A tyrosine stood out on one helix of the target, offering a broad ring for packing and a hydroxyl for hydrogen bonding. Beside it lay a hydrophobic patch of valines and an isoleucine, edged by glutamines and a glutamate, with the extended N-terminal stretch nearby. The target was an ATP-cone domain-containing protein from Culicoidibacter larvae, possibly a single domain of it, and the binder was a nanobody of 114 residues.

Target sequence: MSLTVYYHEVIKRDGLRERFDVIKIVNAIQKAAWATGTELDYEVVQQKITAPIERAVTERAMQVEEIQDMVEVALMQEYPKVAKAYILYRDTRNRERAKREAAREQNR

Starting nanobody: QVQLVETGGGLVQPGGSLRLSCTASGFNFRMLAMTWYRQAPGKQRELVAVIRTSGGSTNYTDSVRGRFTISRDNTKNMVYLQMNSLKPEDTAVYYCNVGSSGSWGQGTQVTVSS

Structure prediction before any mutation:
């Protein structure tokens, strides 16, 4: 039986594809943990959060928003305060992106 | 900013041993599983071994199980691959990687021949 760890590309909001990068997820979780003063148990993060997402990405191509939803659900189960910070940061980033996109449309 | 540096490769006779090392930087090493891949000439890169964050959970592709051992040192941000009972089919460039990252180092050449 061969060991396979091939990740499908992720689909960004603009339809472009990029390589799945678990480091981005880990960095975002750590940032949210810092914001709440939470000390993360690295085994819990790996086994309950990042490993399930990595497994899902080996099964099919996923949209970035689907992956973010999975992170939020998993964080809520293990670290609710961190999950709240993660969600709020994501919401802030989405609002700023929409604002920049609206500005570009006006300049067309 | 992610850097992965593989060392320890070389020329060895069948049945010999080598120990590969990988130094990792630019990310939270302790939070991530680490992997070894290899690529033989004219073939696709294949996964060889994986080790989880605590070092206690490992897995191997069938062709190396029982001969290769992956390990890690979380204090030094290093991953190792101990390769015993080497065979000519193990000849390849070996790369370490973080499980899902697209960042690759230069790799280290392992050549097994008489």
């Amino acid at each position: 039986m061969s060991l396979t760890v091939y990740y499908h590309e992720v689909i960004k909001r603009d339809g472009l594809r990029e390589r799945f990068d678990v480091i981005k997820i880990v960095n975002a979780i750590q940032k949210a943990a810092w914001a709440t003063g939470t000390e993360l148990d690295y085994e819990v993060v790996q086994q309950k959060i990042t490993a399930p997402i990595e497994r899902a990405v080996t099964e099919r191509a996923m949209q970035v928003e689907e992956i973010q939803d999975m992170v939020e659900v998993a964080l809520m189960q293990e670290y609710p305060k961190v999950a709240k910070a993660y969600i709020l940061y994501r919401d802030t980033r989405n609002r700023e992106r929409a604002k920049r996109e609206a500005a570009r449309e006006q300049n067309r | 900013q992610v850097q992965l540096v593989e060392t320890g490769g070389g020329l060895v006779q069948p049945g010999g041993s080598l120990r590969l090392s990988c130094t990792a930087s630019g990310f939270n090493f302790r939070m991530l599983a680490m992997t070894w891949y290899r690529q033989a000439p004219g073939k696709q890169r294949e996964l060889v071994a994986v080790i989880r964050t605590s070092g206690g959970s490992t897995n191997y592709t069938d062709s190396v199980r029982g001969r290769f051992t992956i390990s890690r040192d979380n204090t030094k941000n290093m991953v190792y691959l101990q390769m015993n009972s080497l065979k000519p089919e193990d000849t390849a460039v070996y790369y370490c990687n973080v499980g899902s990252s697209g960042s690759w180092g230069q790799g280290t050449q392992v050549t097994v021949s008489s």

The interfaces described here were predicted, and every change in binding came from a computational model's assessment of them, not from measurement. Residues are numbered sequentially along each chain, without an antibody numbering scheme.

That tyrosine was the target's Tyr42. In the starting design, the binder's CDR1 lay against it and the hydrophobic patch, CDR2 met the target's Glu43 and Gln46, and CDR3 reached the target's Tyr7. Each step mutated the best design so far and was compared with it. Mutations always refer to the binder.

The first step, F27S + S100V, was disfavored by the calculation. The binder's Phe27 in CDR1 had packed on the target's Ile23, while Ser100 in CDR3 had packed on the target's Tyr7, Phe20 and Val22 and hydrogen bonded to its Glu54. The variant had no reliable pose, so its contacts were unknown. Losing an aromatic ring and a hydroxyl could each have contributed.

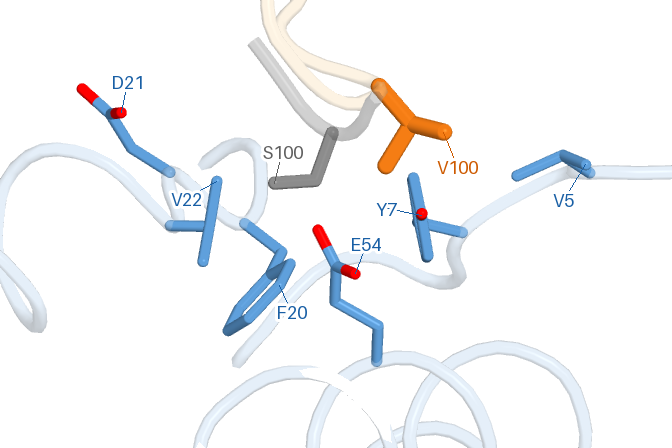
S100V, overlaid on the earlier pose near the target's Tyr7, Phe20 and Glu54, with the old side chain gray, the new one orange and target residues blue. The close-ups each come from a single predicted structure, whose polar contacts are dashed; the text goes by what most predictions agree on, which may be fewer bonds.

The calculation disfavored R30F + S100R, the second step. The binder's Arg30 in CDR1 had rested against the target's Tyr42. Phenylalanine can pack on a tyrosine too, but it came with a long, charged side chain in place of the small Ser100. The model could not place this variant with confidence, and neither mutation could be singled out.

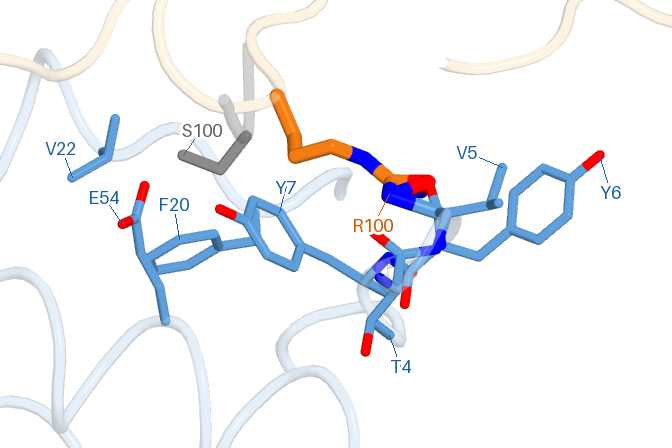
S100R beside the target's Tyr7, Phe20, Val22 and Glu54.

Step three, R30S + S100N, was also disfavored. Serine offered little of the surface that the binder's Arg30 had laid against the target's Tyr42, while asparagine kept position 100 polar but enlarged it. No dependable pose showed which difference mattered.

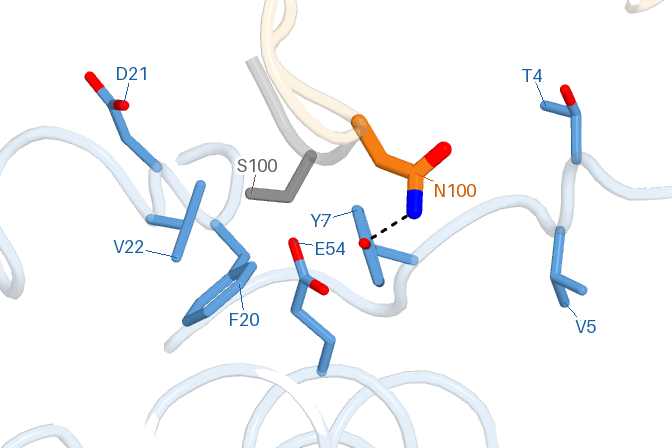
S100N near the target's Tyr7, Phe20, Val22 and Glu54.

In step four, S54I + N59L was disfavored by the calculation. In CDR2, the binder's Ser54 had hydrogen bonded to the target's Glu43 through both backbone and side chain, and Asn59 had packed on the target's Leu3. The new placement was uncertain. Leucine seemed a reasonable neighbor for another leucine, but isoleucine had no hydroxyl to offer a carboxylate, a possible cost.

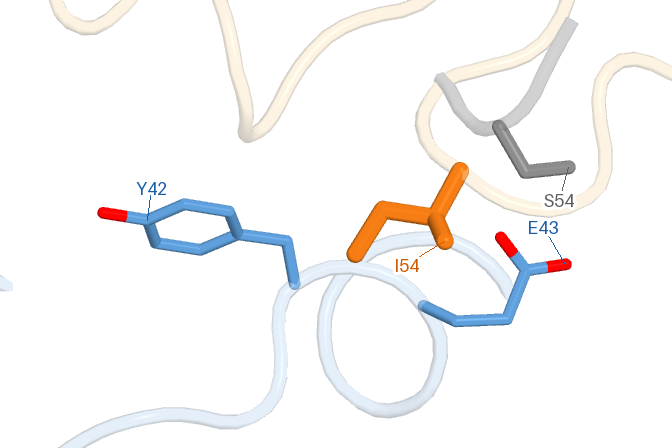
S54I next to the target's Tyr42 and Glu43.

Step five tried M31I + G99Y, which the calculation disfavored. The binder's Met31 in CDR1 had reached the target's Val26, Tyr42 and Val45, and the backbone of Gly99 in CDR3 had hydrogen bonded to the target's Tyr7. The shorter, branched isoleucine may have fitted poorly, or tyrosine may have crowded the backbone contact. Without a trustworthy pose, both remained guesses.

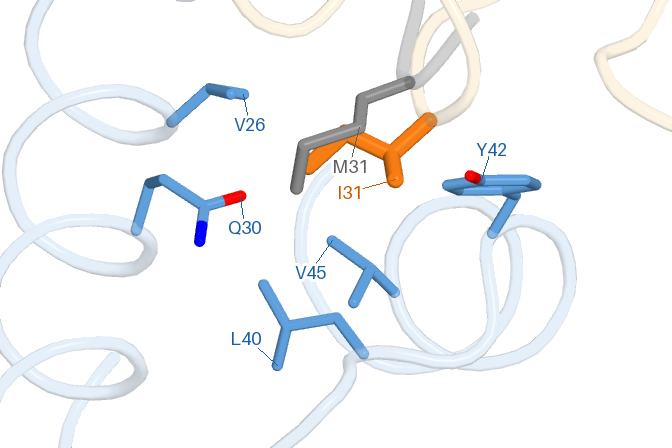
M31I among the target's Val26, Tyr42 and Val45.

N28D + M31I + A33S, all in CDR1, was disfavored in step six. The binder's Asn28 had hydrogen bonded to the target's Gln30, and Ala33 had only grazed the target's Gln46. Again no clear pose emerged. Sharing M31I with the previous step cast suspicion on isoleucine there, without isolating it.

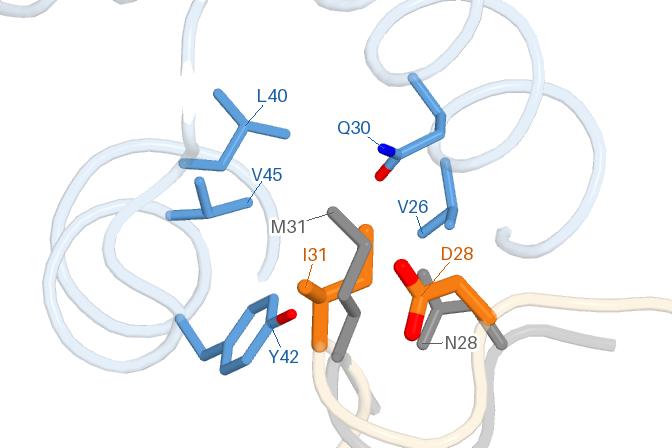
M31I and N28D with the target's Val26, Gln30, Tyr42 and Val45.

For step seven, S54D + S100K, the calculation preferred the starting design. Aspartate put a negative charge where the binder's Ser54 had bonded to the target's Glu43, inviting repulsion. Lysine at 100 might have paired with the target's Glu54, but there was no convincing pose to show it.

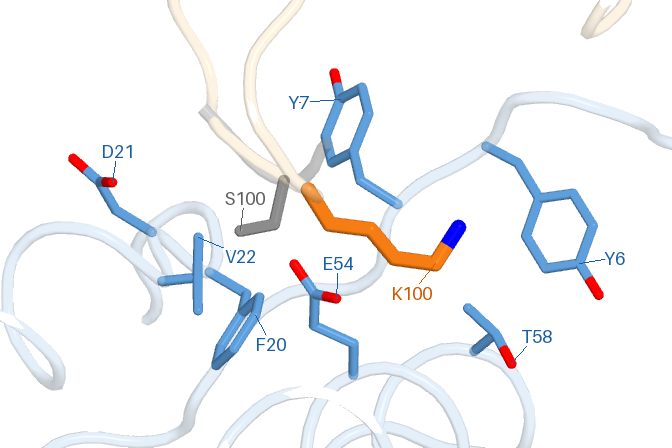
S100K near the target's Tyr7, Phe20 and Glu54.

Step eight, M31F + L32F + S100N, was strongly favored by the calculation. The binder's Phe31 kept the methionine's contacts with the target's Val26, Tyr42 and Val45 and extended to its Gln30 and Leu40. The binder's Phe32 kept the leucine's contacts with the target's Val22 and Val26 and added Ile23. Asn100, by contrast, lost the serine's packing and its bond to the target's Glu54, only brushing the target's Val5, Tyr6, Tyr7 and Arg19.

Broad, rigid rings can cover more of a hydrophobic helix face than aliphatic side chains, which plausibly explained the predicted gain, although no mutation was tested alone. S100N had also appeared in a disfavored pair, a reminder that an outcome belongs to the whole combination. All three mutations were carried forward in the best design so far.

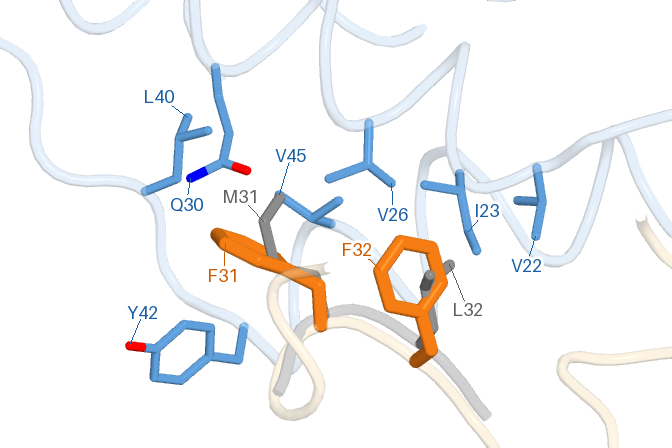
M31F and L32F against the target's Val22, Ile23, Val26, Gln30, Leu40, Tyr42 and Val45.

The calculation heavily disfavored step nine, N28T + R30S + F31I. The binder's Asn28 had by then been only skimming the target's Gln30 and Tyr42, but Arg30 and Phe31 had both packed on that tyrosine. Shrinking them together probably stripped away much of its cover, though the variant could not be placed reliably.

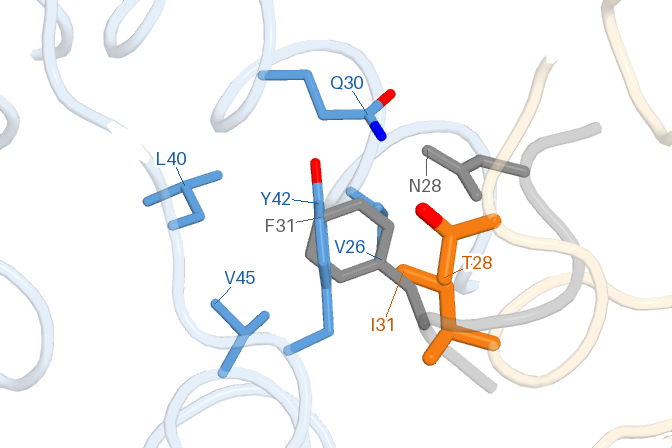
F31I and N28T near the target's Val26, Gln30, Leu40 and Tyr42.

F31I + N100R, step ten, was likewise strongly disfavored, with no settled pose. Isoleucine could hardly span the target's surface from Val26 to Leu40 as the binder's Phe31 had. Arginine replaced a lightly engaged Asn100 and brought positive charge near the target's Arg19, a second possible cost.

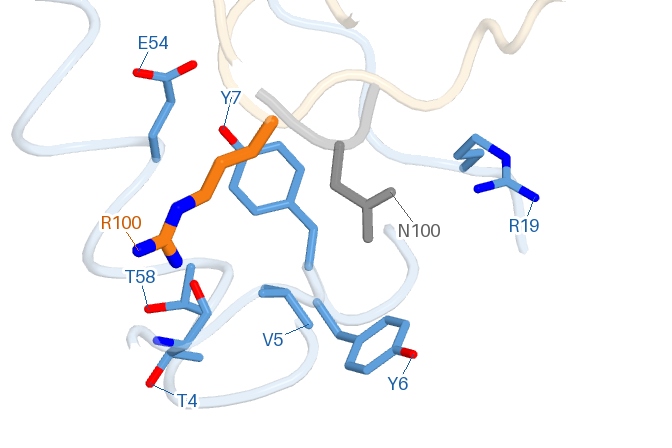
N100R, overlaid on the earlier pose by the target's Tyr6, Tyr7 and Arg19.

In step eleven, F32Y + S54N + N100D was disfavored by a wide margin. Tyrosine added a hydroxyl to a ring that had lain on the target's Val22, Ile23 and Val26, none of whose side chains could hydrogen bond with it. Asparagine changed the binder's partner for the target's Glu43, and aspartate made position 100 negative. The pose was too uncertain to separate these effects.

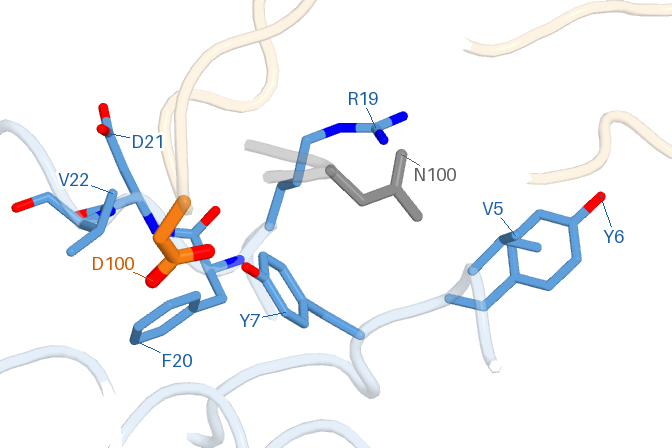
N100D, overlaid on the earlier pose near the target's Tyr7, Arg19 and Asp21.

Step twelve combined R30S + R52Y + T58A and was strongly disfavored by the calculation. In CDR2, the binder's Arg52 had formed a salt bridge with the target's Glu43 and packed on its Gln47, whereas the binder's Thr58 had made no lasting contact. Tyrosine could not keep that charge pairing, and serine at 30 again offered the target's Tyr42 little. No reliable pose confirmed either explanation.

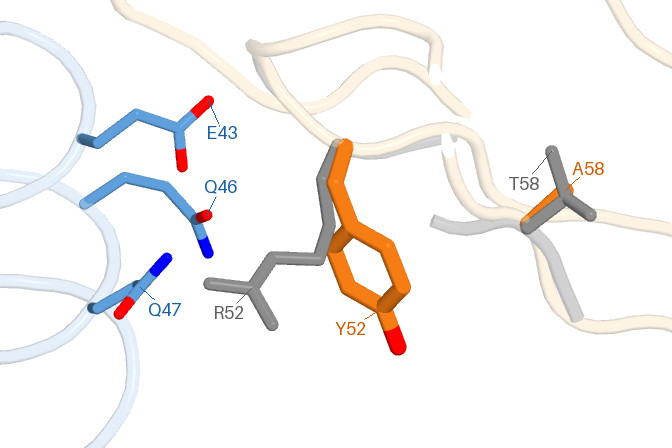
R52Y and T58A, overlaid on the earlier pose with the target's Glu43, Gln46 and Gln47.

The calculation favored step thirteen, N28D + R52K. The binder's Asp28 hydrogen bonded to the target's Gln30, which the asparagine had only skimmed, and the unchanged Arg30 gained a hydrogen bond to the target's Tyr42. Lys52, however, gave up the arginine's salt bridge and packing, making only slight contact with the target's Gln46. A carboxylate is a good acceptor for an amide, so gains in CDR1 may have outweighed the loss in CDR2. Both mutations were kept.

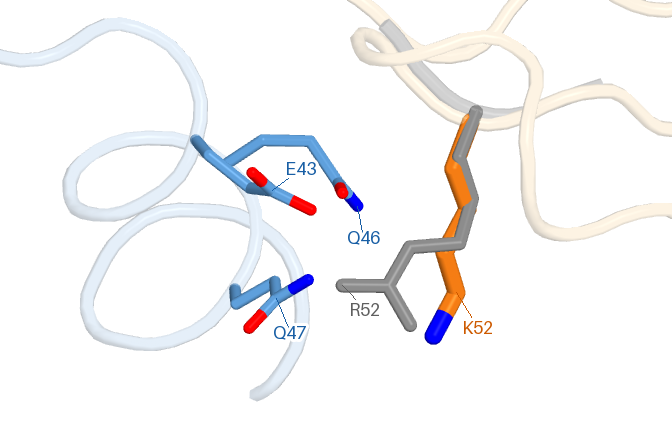
R52K beside the target's Glu43, Gln46 and Gln47.

Step fourteen, F31I + S54N + N100M, was heavily disfavored. The binder's Asn100 had now been hydrogen bonding to the backbone of the target's Val5 and packing on its Tyr7, and methionine had no amide for such a bond. The variant also gave up the ring of Phe31 and the serine facing the target's Glu43. Its pose was unresolved, and any of these losses could have mattered.

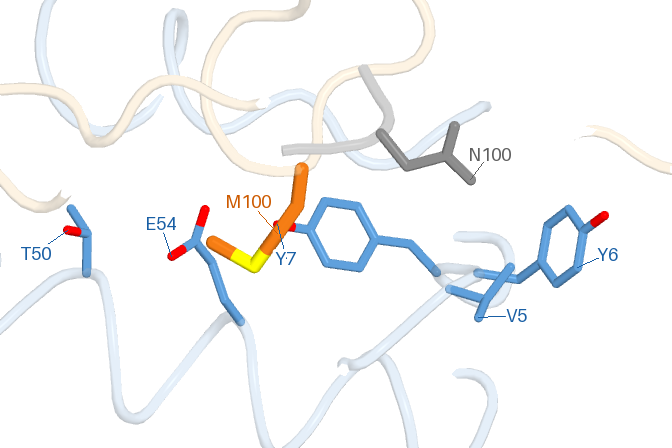
N100M, overlaid on the earlier pose near the target's Val5, Tyr6 and Tyr7.

K52R + T53N was favored by the calculation in step fifteen. The restored Arg52 regained its salt bridge with the target's Glu43 and packed on the target's Met1 and Gln47. The binder's Asn53 kept the threonine's packing on the target's Gln46 and added a hydrogen bond to the backbone of its Tyr42. Elsewhere, the binder's Asp28 now packed on and hydrogen bonded to that tyrosine, and Asn100 packed on the target's Tyr6.

Arginine's broad charged group and asparagine's longer polar reach both seemed suited to this edge of the helix, though their shares of the gain were unknown. This became the best design so far.

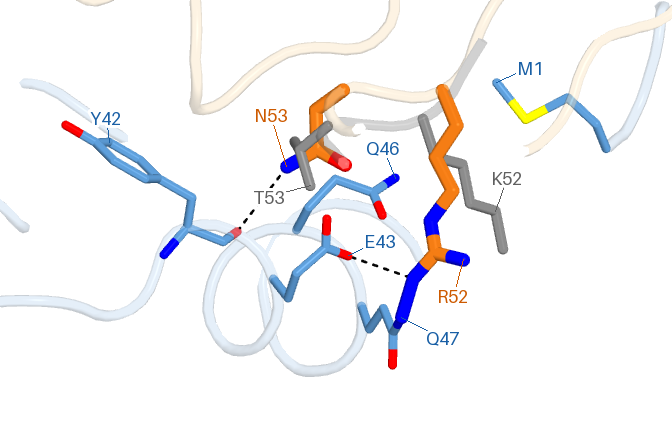
T53N and K52R with the target's Met1, Tyr42, Glu43, Gln46 and Gln47.

In step sixteen the calculation strongly disfavored R52Y + N53T + N100S, which lacked a dependable pose. Tyrosine removed the charge paired with the target's Glu43. The other mutations restored starting residues in place of asparagines that had bonded to the target's backbone at Tyr42 and Tyr7. Losing these polar anchors together was a plausible cause.

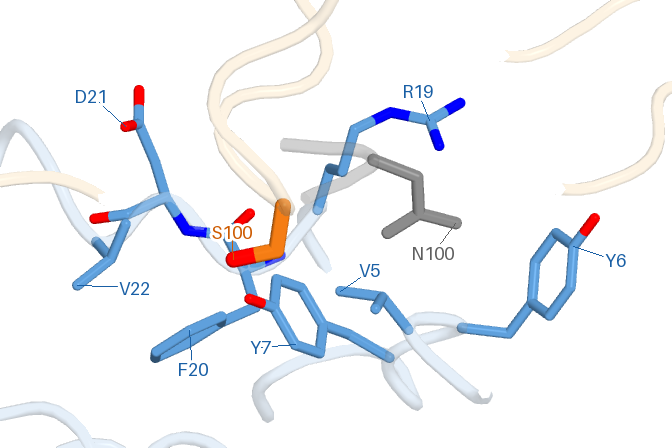
N100S, overlaid on the earlier pose by the target's Val5, Tyr6 and Tyr7.

R52M + N59V, step seventeen, was also disfavored by a large margin. Methionine had much of the length of the binder's Arg52 but no charge for the target's Glu43. Valine could not reproduce the hydrogen bond from the binder's Asn59 to the backbone of the target's Met1. Nonpolar surface seemed a poor substitute here, though the new placement was uncertain.

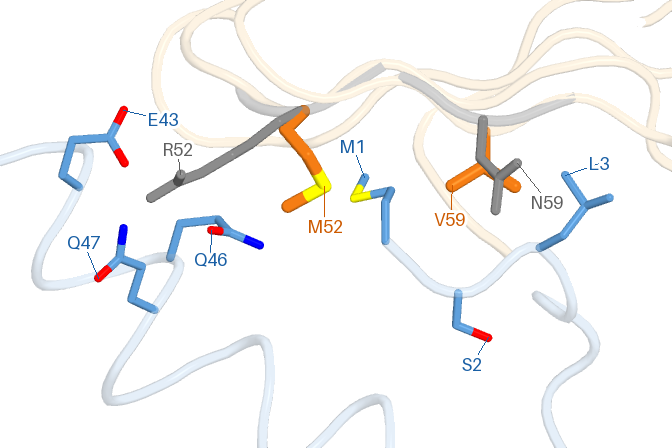
R52M and N59V, overlaid on the earlier pose with the target's Met1, Leu3, Glu43 and Gln47.

Step eighteen, R30M + N100I, was sharply disfavored by the calculation. The binder's Arg30 had both packed on and hydrogen bonded to the target's Tyr42, while Asn100 had packed on the target's Tyr6 and bonded to the backbone of its Tyr7. The replacements could offer packing but little hydrogen bonding, a possible explanation that no reliable pose could confirm.

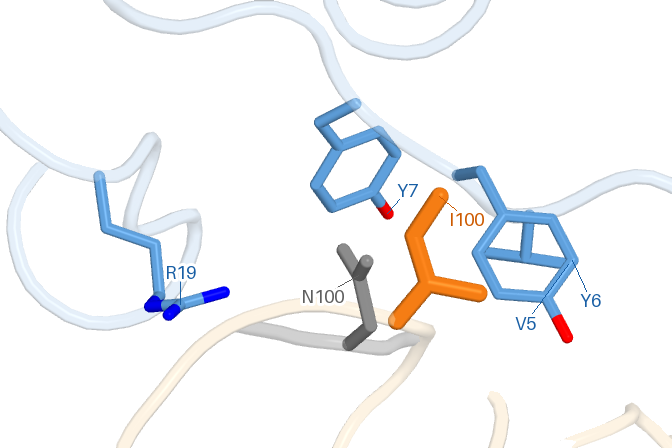
N100I, overlaid on the earlier pose near the target's Tyr6, Tyr7 and Arg19.

The calculation strongly disfavored V98N + S101K in step nineteen. In CDR3, the binder's Val98 had packed on the target's Ile23, and Ser101 on the target's Asp21. Lysine might have paired with the aspartate, but it needed more room, and asparagine put a polar group against a hydrophobic side chain. The model found no convincing placement.

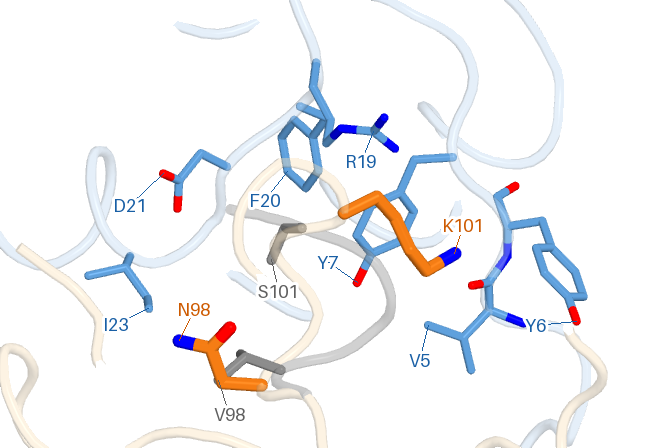
S101K and V98N, overlaid on the earlier pose with the target's Asp21 and Ile23.

The best design overall came from step fifteen and carried N28D + M31F + L32F + T53N + S100N, with Arg52 back as it began. The calculation strongly favored it over the start, and its interface was predicted with confidence.

Final nanobody: QVQLVETGGGLVQPGGSLRLSCTASGFDFRFFAMTWYRQAPGKQRELVAVIRNSGGSTNYTDSVRGRFTISRDNTKNMVYLQMNSLKPEDTAVYYCNVGNSGSWGQGTQVTVSS

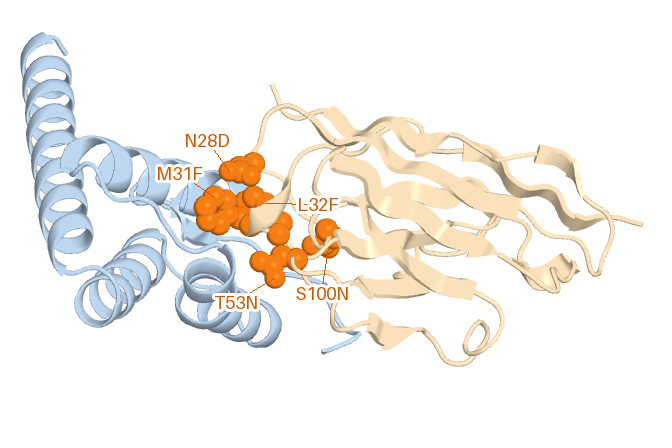
The whole final complex, with the target pale blue, the binder pale orange and side chains that differ from the start as orange spheres.

On this target, the predictions favored an aromatic core with a polar rim. The binder's Phe31 and Phe32 covered the target's surface from Val22 and Val26 across to Leu40, Tyr42 and Val45, while the binder's Val2, Phe27 and Val98 gathered on the target's Ile23. Around that core, the preferred design met the target's Tyr42 with Asp28, Arg30 and Asn53, and the target's Glu43 with the positive charge of Arg52 and the small, polar Ser54.

Along the target's N-terminal stretch, the favored design paired polar groups with exposed backbone: the binder's Asn59 with the target's Met1, framework Tyr37 with the target's Val5, and Asn100 with the target's Tyr7. The binder's Leu47 and Val50 supplied hydrophobic packing around the target's Leu3.

The predictions went against combinations that put isoleucine at binder position 31, replaced Arg30 or Ser54, left position 52 uncharged, or made position 100 charged or hydrophobic. They also disfavored variants that added polarity at 27, 32 or 98, facing the hydrophobic patch. Because mutations always came in groups, and the disfavored variants had no reliable poses, these were patterns to guide a design, not proven effects of single residues.